The target was a bacterial HEPN domain protein, or possibly one domain of it: MSEQVEKWLLKAEHDLIVARNESKIEGAPTDVICFHCQQAVEKYLKAFLTHHQVDMRRTHNIAELLTLCIEKDRDFEELKKRRIYELTIYAVQVRYPDDFYIPSPEETTEALTMAEYTRAFVMRKLS

The starting binder was a nanobody (VHH) of 119 residues: QVQLVESGGGLVQAGGSLRLSCTASGRGFVLLQMAWFRQAPGKEREFLATVRWFNGRTYYMDSVKGRFTISRDKGKNTVYLQMDSLKPEDTAVYYCTAIAVDGDVYDYWGQGTQVTVSS

Folding the sequences together gives this model.
Amino acid sequence: MSEQVEKWLLKAEHDLIVARNESKIEGAPTDVICFHCQQAVEKYLKAFLTHHQVDMRRTHNIAELLTLCIEKDRDFEELKKRRIYELTIYAVQVRYPDDFYIPSPEETTEALTMAEYTRAFVMRKLS
Amino acid sequence: QVQLVESGGGLVQAGGSLRLSCTASGRGFVLLQMAWFRQAPGKEREFLATVRWFNGRTYYMDSVKGRFTISRDKGKNTVYLQMDSLKPEDTAVYYCTAIAVDGDVYDYWGQGTQVTVSS
Repeated sequence: MSEQVEKWLLKAEHDLIVARNESKIEGAPTDVICFHCQQAVEKYLKAFLTHHQVDMRRTHNIAELLTLCIEKDRDFEELKKRRIYELTIYAVQVRYPDDFYIPSPEETTEALTMAEYTRAFVMRKLS
Repeated sequence: QVQLVESGGGLVQAGGSLRLSCTASGRGFVLLQMAWFRQAPGKEREFLATVRWFNGRTYYMDSVKGRFTISRDKGKNTVYLQMDSLKPEDTAVYYCTAIAVDGDVYDYWGQGTQVTVSS
């Protein structure tokens, strides 16, 4: 496993640790939790692409990264079926009044589930 | 590139209803969220309602809550605004907007459709 792959994985693990820890706190900011879930997923996909020496310089979001992952390994269609690319909304500055759209507890749980699933999936592919 | 095309505007009497539609078209894009804005003559653009594309969750400004309903049809990439109990002050150009992934994340705007509510 290359040094660059290990760096991506470490950064992804840090994001997921933050998301998990904040999710245990009553009244925690769900938008921050979901943001870190999005960040973790993006970095896990980057770790996989880096491991396979795929050029990702023109990619800017989970959907593009996932497309490249699927081209390399069709099993990544499973992550598409789980709709992980939807996490991108949590990293986008909302152009509407920000304080009226805070992720619900259900949306937050779903984001955490997507991030945990993506972690497990990518770690299996890299093992 | 995503293109947004609104339809369903027109002239209606006060107390009446209209249903606006907006269809997103293009290649290789993923919708994340769609919304409706309006702009009356001489006024600033006003946010009205939004829908999260995948799960259908909605949010409304207090000024239209209970009278307007946003909905979407994922299969047609279309968002709707059902406007009930219309008032002359609802007269405006109504704009559809979308946040979508098309290589990067972009904010798209339609051309607008005129709604005129007569007394």

The site combined helical target residues, including Glu86, Thr88, Ile89, Val92 and Glu107, with loops bearing His60, Asn61 and the aromatic Tyr96, Phe100 and Tyr101. Numbering runs sequentially along each chain, following no antibody scheme, and every change was made in the nanobody. All structures, and all verdicts on whether binding rose or fell, came from computation rather than measurement.

## Trial 1: position 99

The change p.Ile99Trp replaced a CDR3 residue that lay against target Ile89 and Tyr96. The variant's predicted binding was weaker than that of the starting design, which remained the working design. No reliable pose emerged; the larger indole may not have fitted this arrangement of the interface.

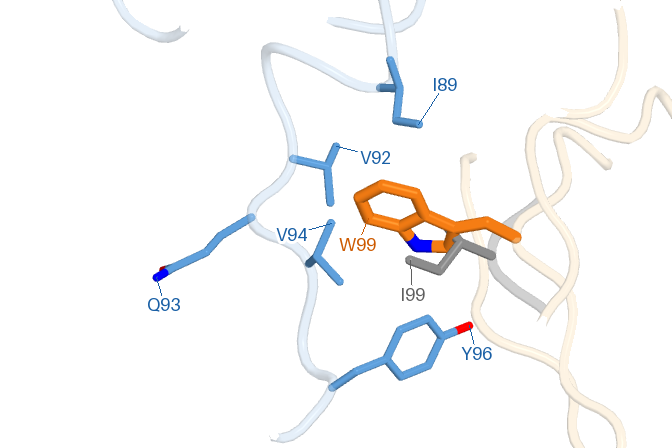
Close-up of p.Ile99Trp near target Ile89, Val92 and Tyr96, with the old side chain gray, the new one orange and target residues blue. These views use one predicted model apiece and draw its polar contacts as dashes; only those that persist from model to model count as bonds in the text.

## Trial 2: all three CDRs

This trial combined p.Gln33Leu, p.Arg52Asn, p.Asp102Glu and p.Gly103His. Gln33 had touched target Tyr96, while Arg52 met target Ile89, hydrogen-bonded to Tyr90 and Tyr101, and formed a salt bridge with Glu107. Asp102 had no steady partner, and the Gly103 backbone bonded to target Asn61.

Grafting in these changes improved the predicted grip, and all four were kept. Leu33 settled against target Ile89 and Phe100, Asn52 hydrogen-bonded to target Tyr101 and Glu107, Glu102 grazed target Asn61, and His103 bonded to target Arg57. Several other binder residues also gained contact with target Phe100. Better nonpolar packing may have helped, but no single change could be credited.

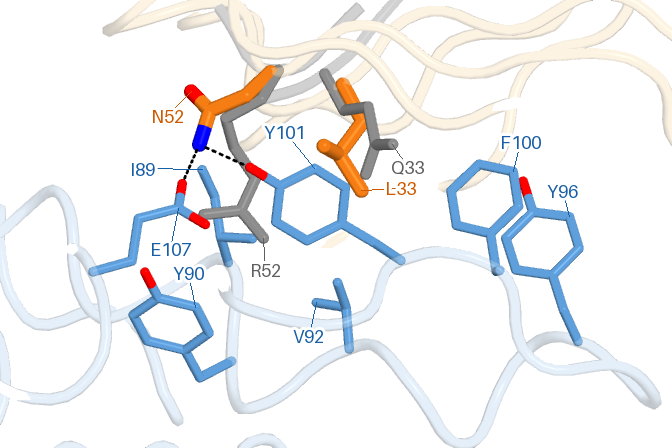
Close-up of p.Arg52Asn and p.Gln33Leu with target Ile89, Phe100, Tyr101 and Glu107.

## Trial 3: position 99

The change p.Ile99Trp was made again, with Ile99 now resting on target Val92, Tyr96 and Phe100. The modelled interface came out better than the working design's, and tryptophan was retained. Trp99 packed against target Val92 and Phe100, and binder Asp104 gained a hydrogen bond to target His60. The intervening changes had probably created a setting that suited a broad ring: the same substitution gave opposite results in two backgrounds.

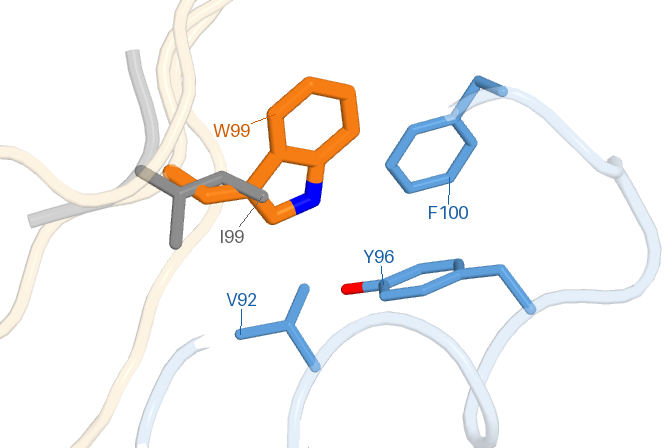
Close-up of p.Ile99Trp with target Val92, Tyr96 and Phe100.

## Trial 4: CDR1 and CDR2

Here p.Leu32Ala, p.Leu33Phe, p.Asn52Gln and p.Phe54Ser came together. On the target, Leu32 had covered Thr88 and Ile89; Leu33, Ile89, Phe100 and Tyr101; Asn52, Ile89 and Tyr101; and Phe54, Glu86. Against the working design, the prediction was far worse, with no dependable pose. Shrinking two nonpolar side chains while enlarging two other residues may have spoiled the fit around target Ile89.

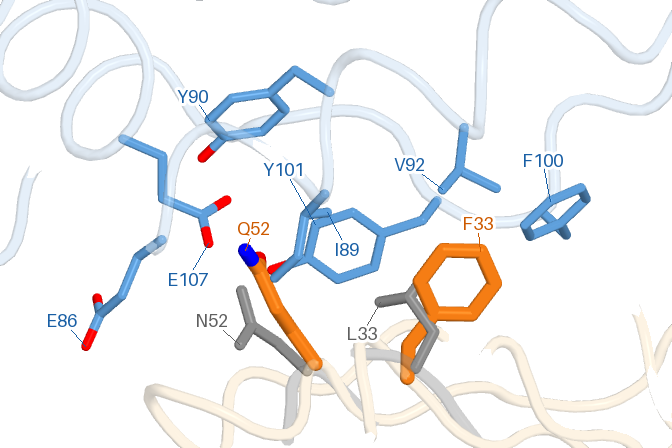
Close-up of p.Leu33Phe and p.Asn52Gln, laid onto the earlier design's pose, with target Ile89, Phe100 and Tyr101.

## Trial 5: positions 32, 50, 54 and 105

The changes were p.Leu32Pro, p.Thr50Ala, p.Phe54Tyr and p.Val105Asp. Leu32 had contacted target Thr88 and Ile89, Phe54 target Glu86, and Val105 target Val92; Thr50 touched target Tyr101 and hydrogen-bonded to the Phe100 backbone. This variant was expected to bind far more weakly, and it could not be placed with confidence. Proline's backbone constraint, the lost hydroxyl or a charge beside target Val92 could each have contributed.

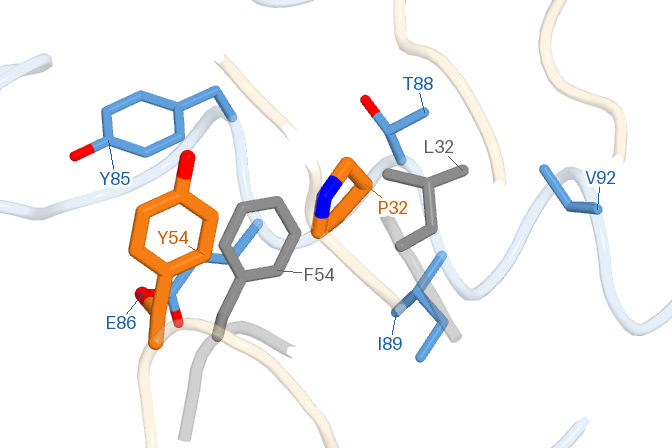
Close-up of p.Leu32Pro and p.Phe54Tyr with target Glu86, Thr88 and Ile89.

## Trial 6: position 107

In CDR3, p.Asp107Val replaced an aspartate that hydrogen-bonded to target Tyr96. Introducing it loosened the predicted grip, and it was dropped. Valine still touched target Tyr96 but could not accept a hydrogen bond, probably a poor exchange. Binder Arg57 and Tyr59 also lost contacts with target Tyr101.

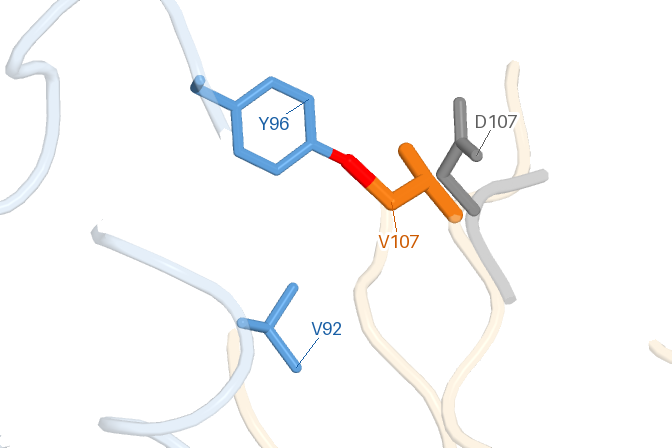
Close-up of p.Asp107Val with target Val92 and Tyr96.

## Trial 7: position 107

The same aspartate, bonded to target Tyr96, was lengthened by p.Asp107Glu. The computed interface surpassed the working design's, and glutamate was carried forward. It kept the hydrogen bond and also packed against that tyrosine, suggesting that the extra methylene added contact while preserving a useful carboxylate.

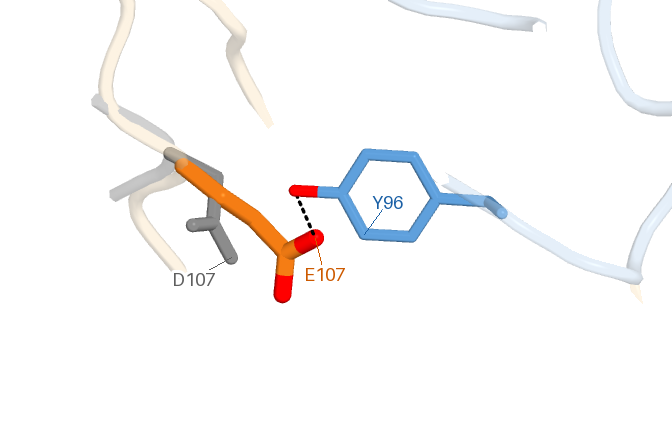
Close-up of p.Asp107Glu with target Tyr96.

## Trial 8: position 55

The CDR2 change p.Asn55Asp altered a hydrogen-bond partner of target Glu107. The predicted result was far worse than the working design. Asp55 held no steady contact, and binder Asn52 lost its own bond to target Glu107. Replacing an amide donor with a negative charge probably turned attraction into repulsion.

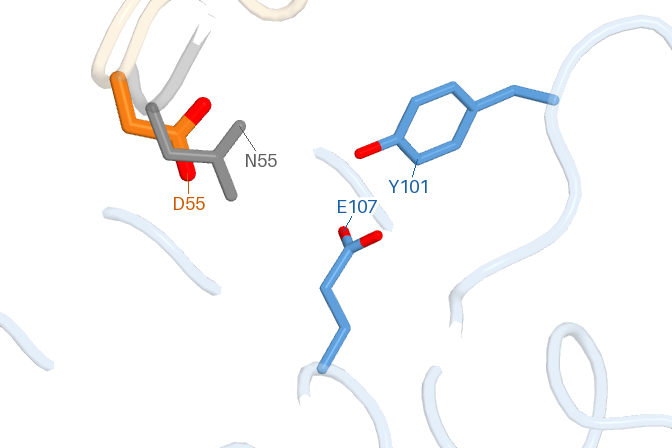
Close-up of p.Asn55Asp with target Tyr101 and Glu107.

## Trial 9: positions 30 and 106

The pair p.Val30Thr and p.Tyr106Ser replaced residues that had no steady contact with the target. Predicted binding was stronger than that of the working design, and both were adopted. Neither new residue engaged the target, and binder Arg57 lost some packing against target Glu107, so the contacts did not explain the gain.

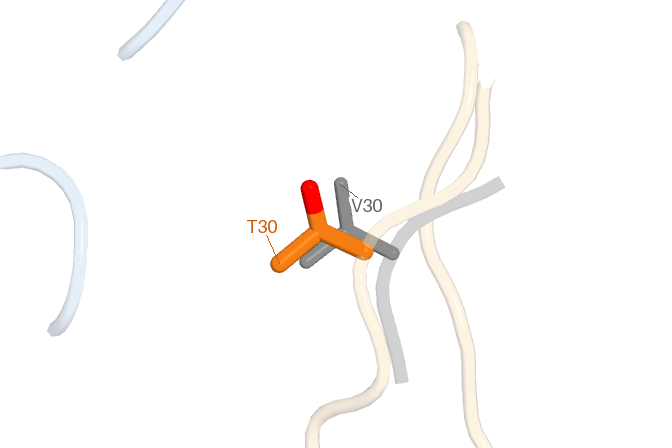
Close-up of p.Val30Thr, with no target residue near enough to be drawn.

## Trial 10: CDR3

This trial joined p.Glu102Gln, p.His103Arg, p.Asp104Leu and p.Glu107Met. Glu102 had brushed target Asn61 and Glu64, while His103 lay on target His60 and bonded to Asn61 and Glu64. Asp104 and binder Glu107 hydrogen-bonded to target His60 and Tyr96, respectively.

Together the changes greatly loosened the modelled grip. Gln102 stayed peripheral, Arg103 kept the bond to target Asn61 but exchanged Glu64 for the Arg58 backbone, Leu104 merely packed on target His60, and Met107 had no steady partner. The loss of several polar links was the likely cause.

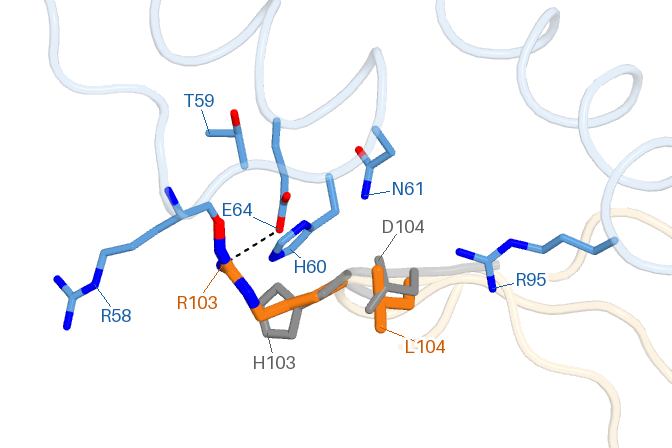
Close-up of p.His103Arg and p.Asp104Leu with target Arg58, His60, Asn61 and Glu64.

## Trial 11: position 54

The change p.Phe54His swapped the ring lying against target Glu86 and Ile89. The predicted interface fell far below the working design's. His54 kept target Glu86 and hydrogen-bonded to Arg83 but left Ile89, and binder Leu33 and Thr50 also lost contacts. The new bond apparently could not repay the lost nonpolar packing.

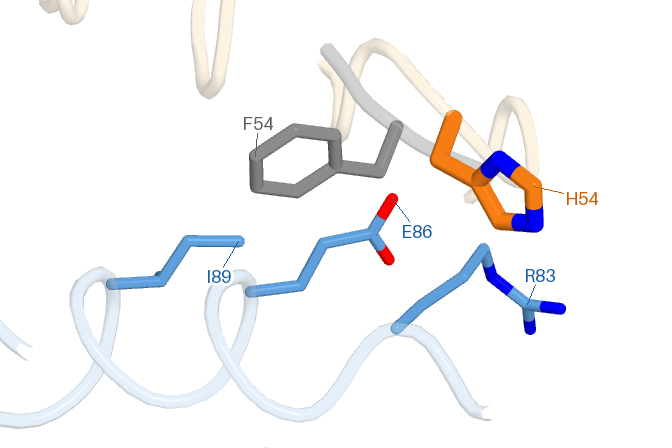
Close-up of p.Phe54His with target Arg83, Glu86 and Ile89.

## Trial 12: position 32

In CDR1, p.Leu32Ser replaced the leucine covering target Thr88 and Ile89. Compared with the working design, the variant was predicted to be far worse. Ser32 only skimmed target Ile89 and Val92, and binder Asn52 lost contact with that isoleucine. A small polar residue probably left this nonpolar patch poorly covered.

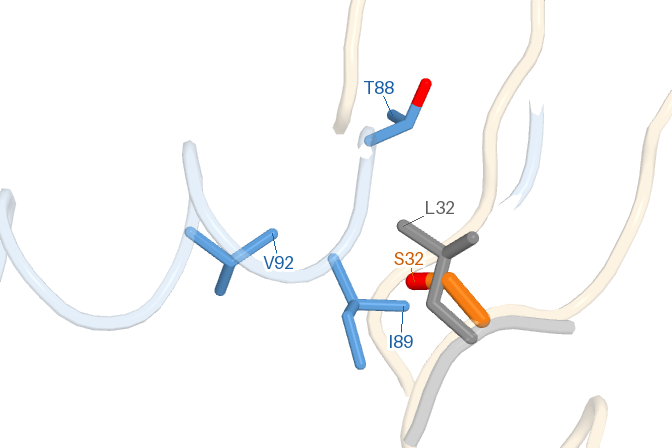
Close-up of p.Leu32Ser with target Thr88, Ile89 and Val92.

## Trial 13: positions 33 and 55

The changes p.Leu33Phe and p.Asn55Gln enlarged two residues. Leu33 had nestled among target Ile89, Val92 and Tyr101, and Asn55 bonded to target Glu107. Binding was computed to be far weaker, and no credible pose was found. Crowding at position 33 or a misplaced amide at 55 was plausible, though neither was tested alone.

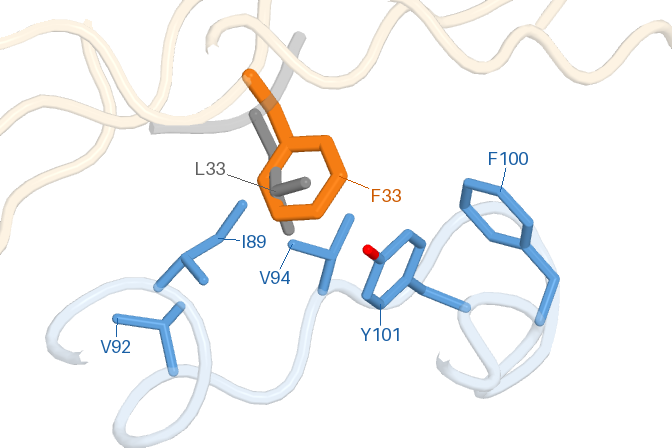
Close-up of p.Leu33Phe with target Ile89, Val92, Phe100 and Tyr101.

## Trial 14: position 99

The change p.Trp99Phe reduced the ring system spanning target Val92, Tyr96 and Phe100. It sharply weakened the predicted hold. Phe99 touched target Val92 and Asp99 but neither aromatic residue, and binder His103 shifted its contacts. A single ring seemed too small to bridge this patch.

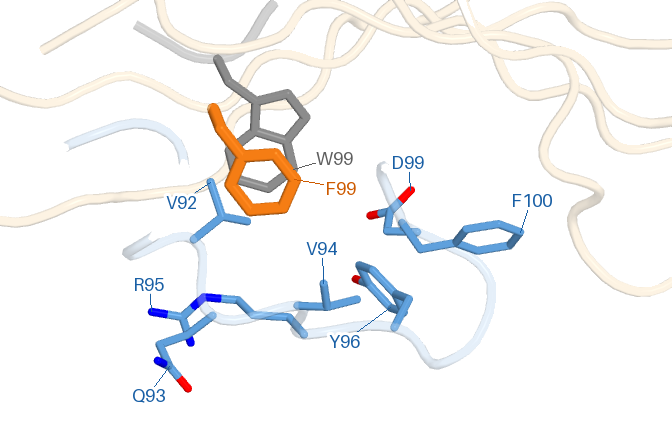
Close-up of p.Trp99Phe with target Val92, Tyr96, Asp99 and Phe100.

## Trial 15: positions 57, 99, 104 and 107

The set comprised p.Arg57Val, p.Trp99Val, p.Asp104Ser and p.Glu107Phe. Binder Arg57 had bonded to target Tyr101 and the Ile102 backbone, touched Ser104 and formed a salt bridge with Glu107. Trp99 spanned target Val92, Tyr96 and Phe100, while Asp104 and binder Glu107 bonded to target His60 and Tyr96.

The modelled interface was far poorer than the working design's. Only packing remained at these positions: Val57 against target Glu107, Val99 against Val92, Ser104 against His60, and Phe107 against Val92 and Arg95. Lost polar bonds and lost bulk could both have mattered.

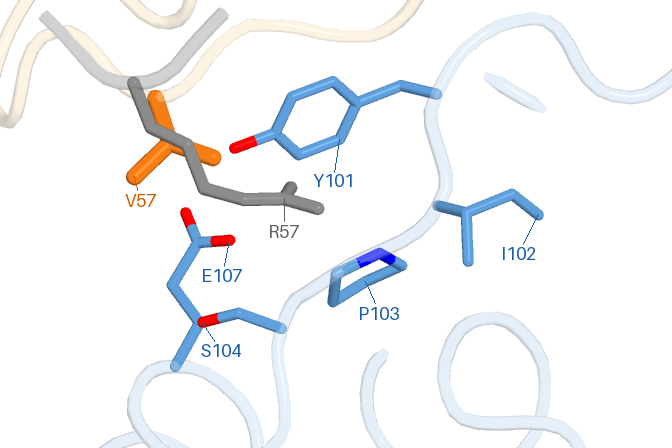
Close-up of p.Arg57Val with target Tyr101, Ile102, Ser104 and Glu107.

## Trial 16: positions 50, 59, 102 and 103

Here p.Thr50Leu, p.Tyr59Val, p.Glu102Leu and p.His103Tyr were combined. Thr50 had bonded to the target Phe100 backbone, and Tyr59 lay along target Phe100, Tyr101 and Ile102. Glu102 grazed target Asn61 and Glu64, both of which His103 bonded to. The prediction was far worse than for the working design. Leu50 packed on target Phe100 and Tyr101 without the hydrogen bond, and the other three made only glancing contacts, suggesting losses on both target loops.

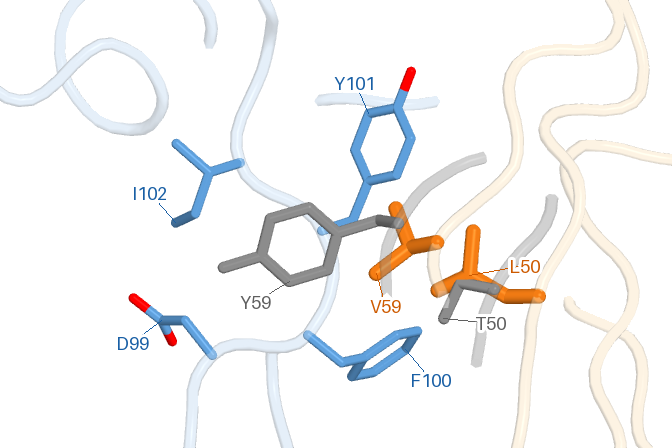
Close-up of p.Tyr59Val and p.Thr50Leu with target Phe100, Tyr101 and Ile102.

## Trial 17: position 32

The change p.Leu32His put an imidazole where leucine met target Thr88 and Ile89. This variant's predicted binding was far weaker than the working design's. His32 touched both residues, so the contacts alone did not explain the drop. As with serine, a polar side chain may have suited this surface poorly.

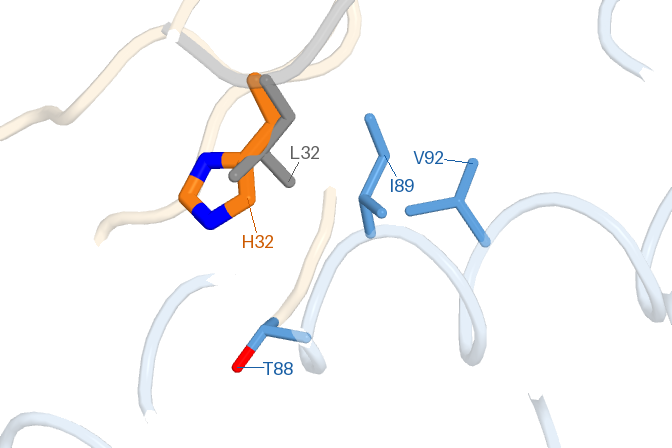
Close-up of p.Leu32His with target Thr88, Ile89 and Val92.

## Trial 18: positions 57, 59, 103 and 107

This trial brought together p.Arg57Tyr, p.Tyr59Ala, p.His103Tyr and p.Glu107Leu. Binder Arg57 and Tyr59 had engaged the target loop from Phe100 to Ser104, with Arg57 also pairing with target Glu107. His103 bonded to target Asn61 and Glu64, and binder Glu107 to target Tyr96. The substitutions greatly loosened the predicted grip and left no trustworthy pose, perhaps because several anchors were removed at once.

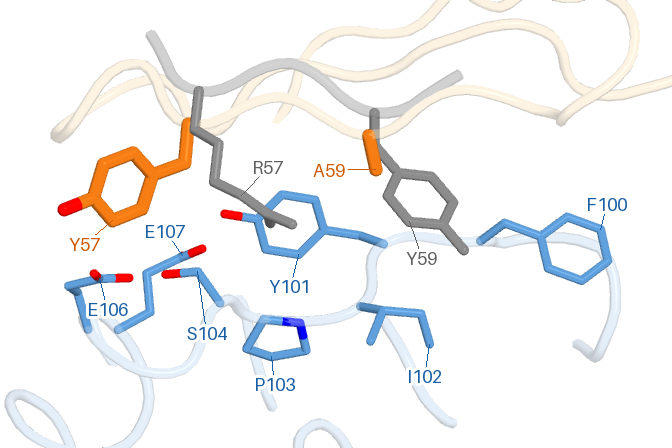
Close-up of p.Arg57Tyr and p.Tyr59Ala with target Phe100, Tyr101, Ile102 and Glu107.

## The resulting design

The best design was the one reached in trial 9, with a confidently modelled interface and far better predicted binding than the start. It carried p.Val30Thr, p.Gln33Leu, p.Arg52Asn, p.Ile99Trp, p.Asp102Glu, p.Gly103His, p.Tyr106Ser and p.Asp107Glu.

Its sequence was: QVQLVESGGGLVQAGGSLRLSCTASGRGFTLLLMAWFRQAPGKEREFLATVNWFNGRTYYMDSVKGRFTISRDKGKNTVYLQMDSLKPEDTAVYYCTAWAVEHDVSEYWGQGTQVTVSS

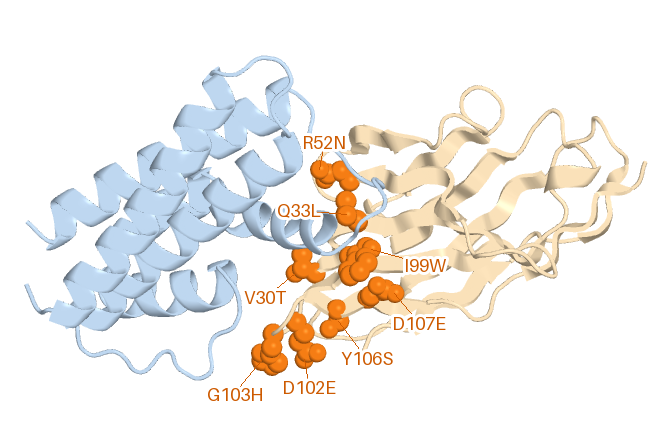
The whole final complex, with the target pale blue, the binder pale orange and side chains differing from the start as orange spheres.

The predictions favored a nonpolar center: binder Leu32, Leu33 and Phe54 around target Ile89, and Trp99 across target Val92, Tyr96 and Phe100, although tryptophan helped only after its surroundings had changed. Around this center they favored matched polar groups. Binder Asn52, Asn55 and Arg57 offered hydrogen-bond donors to target Glu107, and a carboxylate at binder position 107, preferably glutamate, met target Tyr96. Binder Thr50 and Tyr59 held the target Phe100 loop, and His103 and Asp104 the His60 loop, but these four, like positions 33, 52 and 57, were changed only in combinations.

The predictions disfavored polar residues at binder positions 32 and 54, a negative charge at 55, a smaller ring at 99, and trading hydrogen-bonding side chains for purely nonpolar ones where the target offered a polar partner.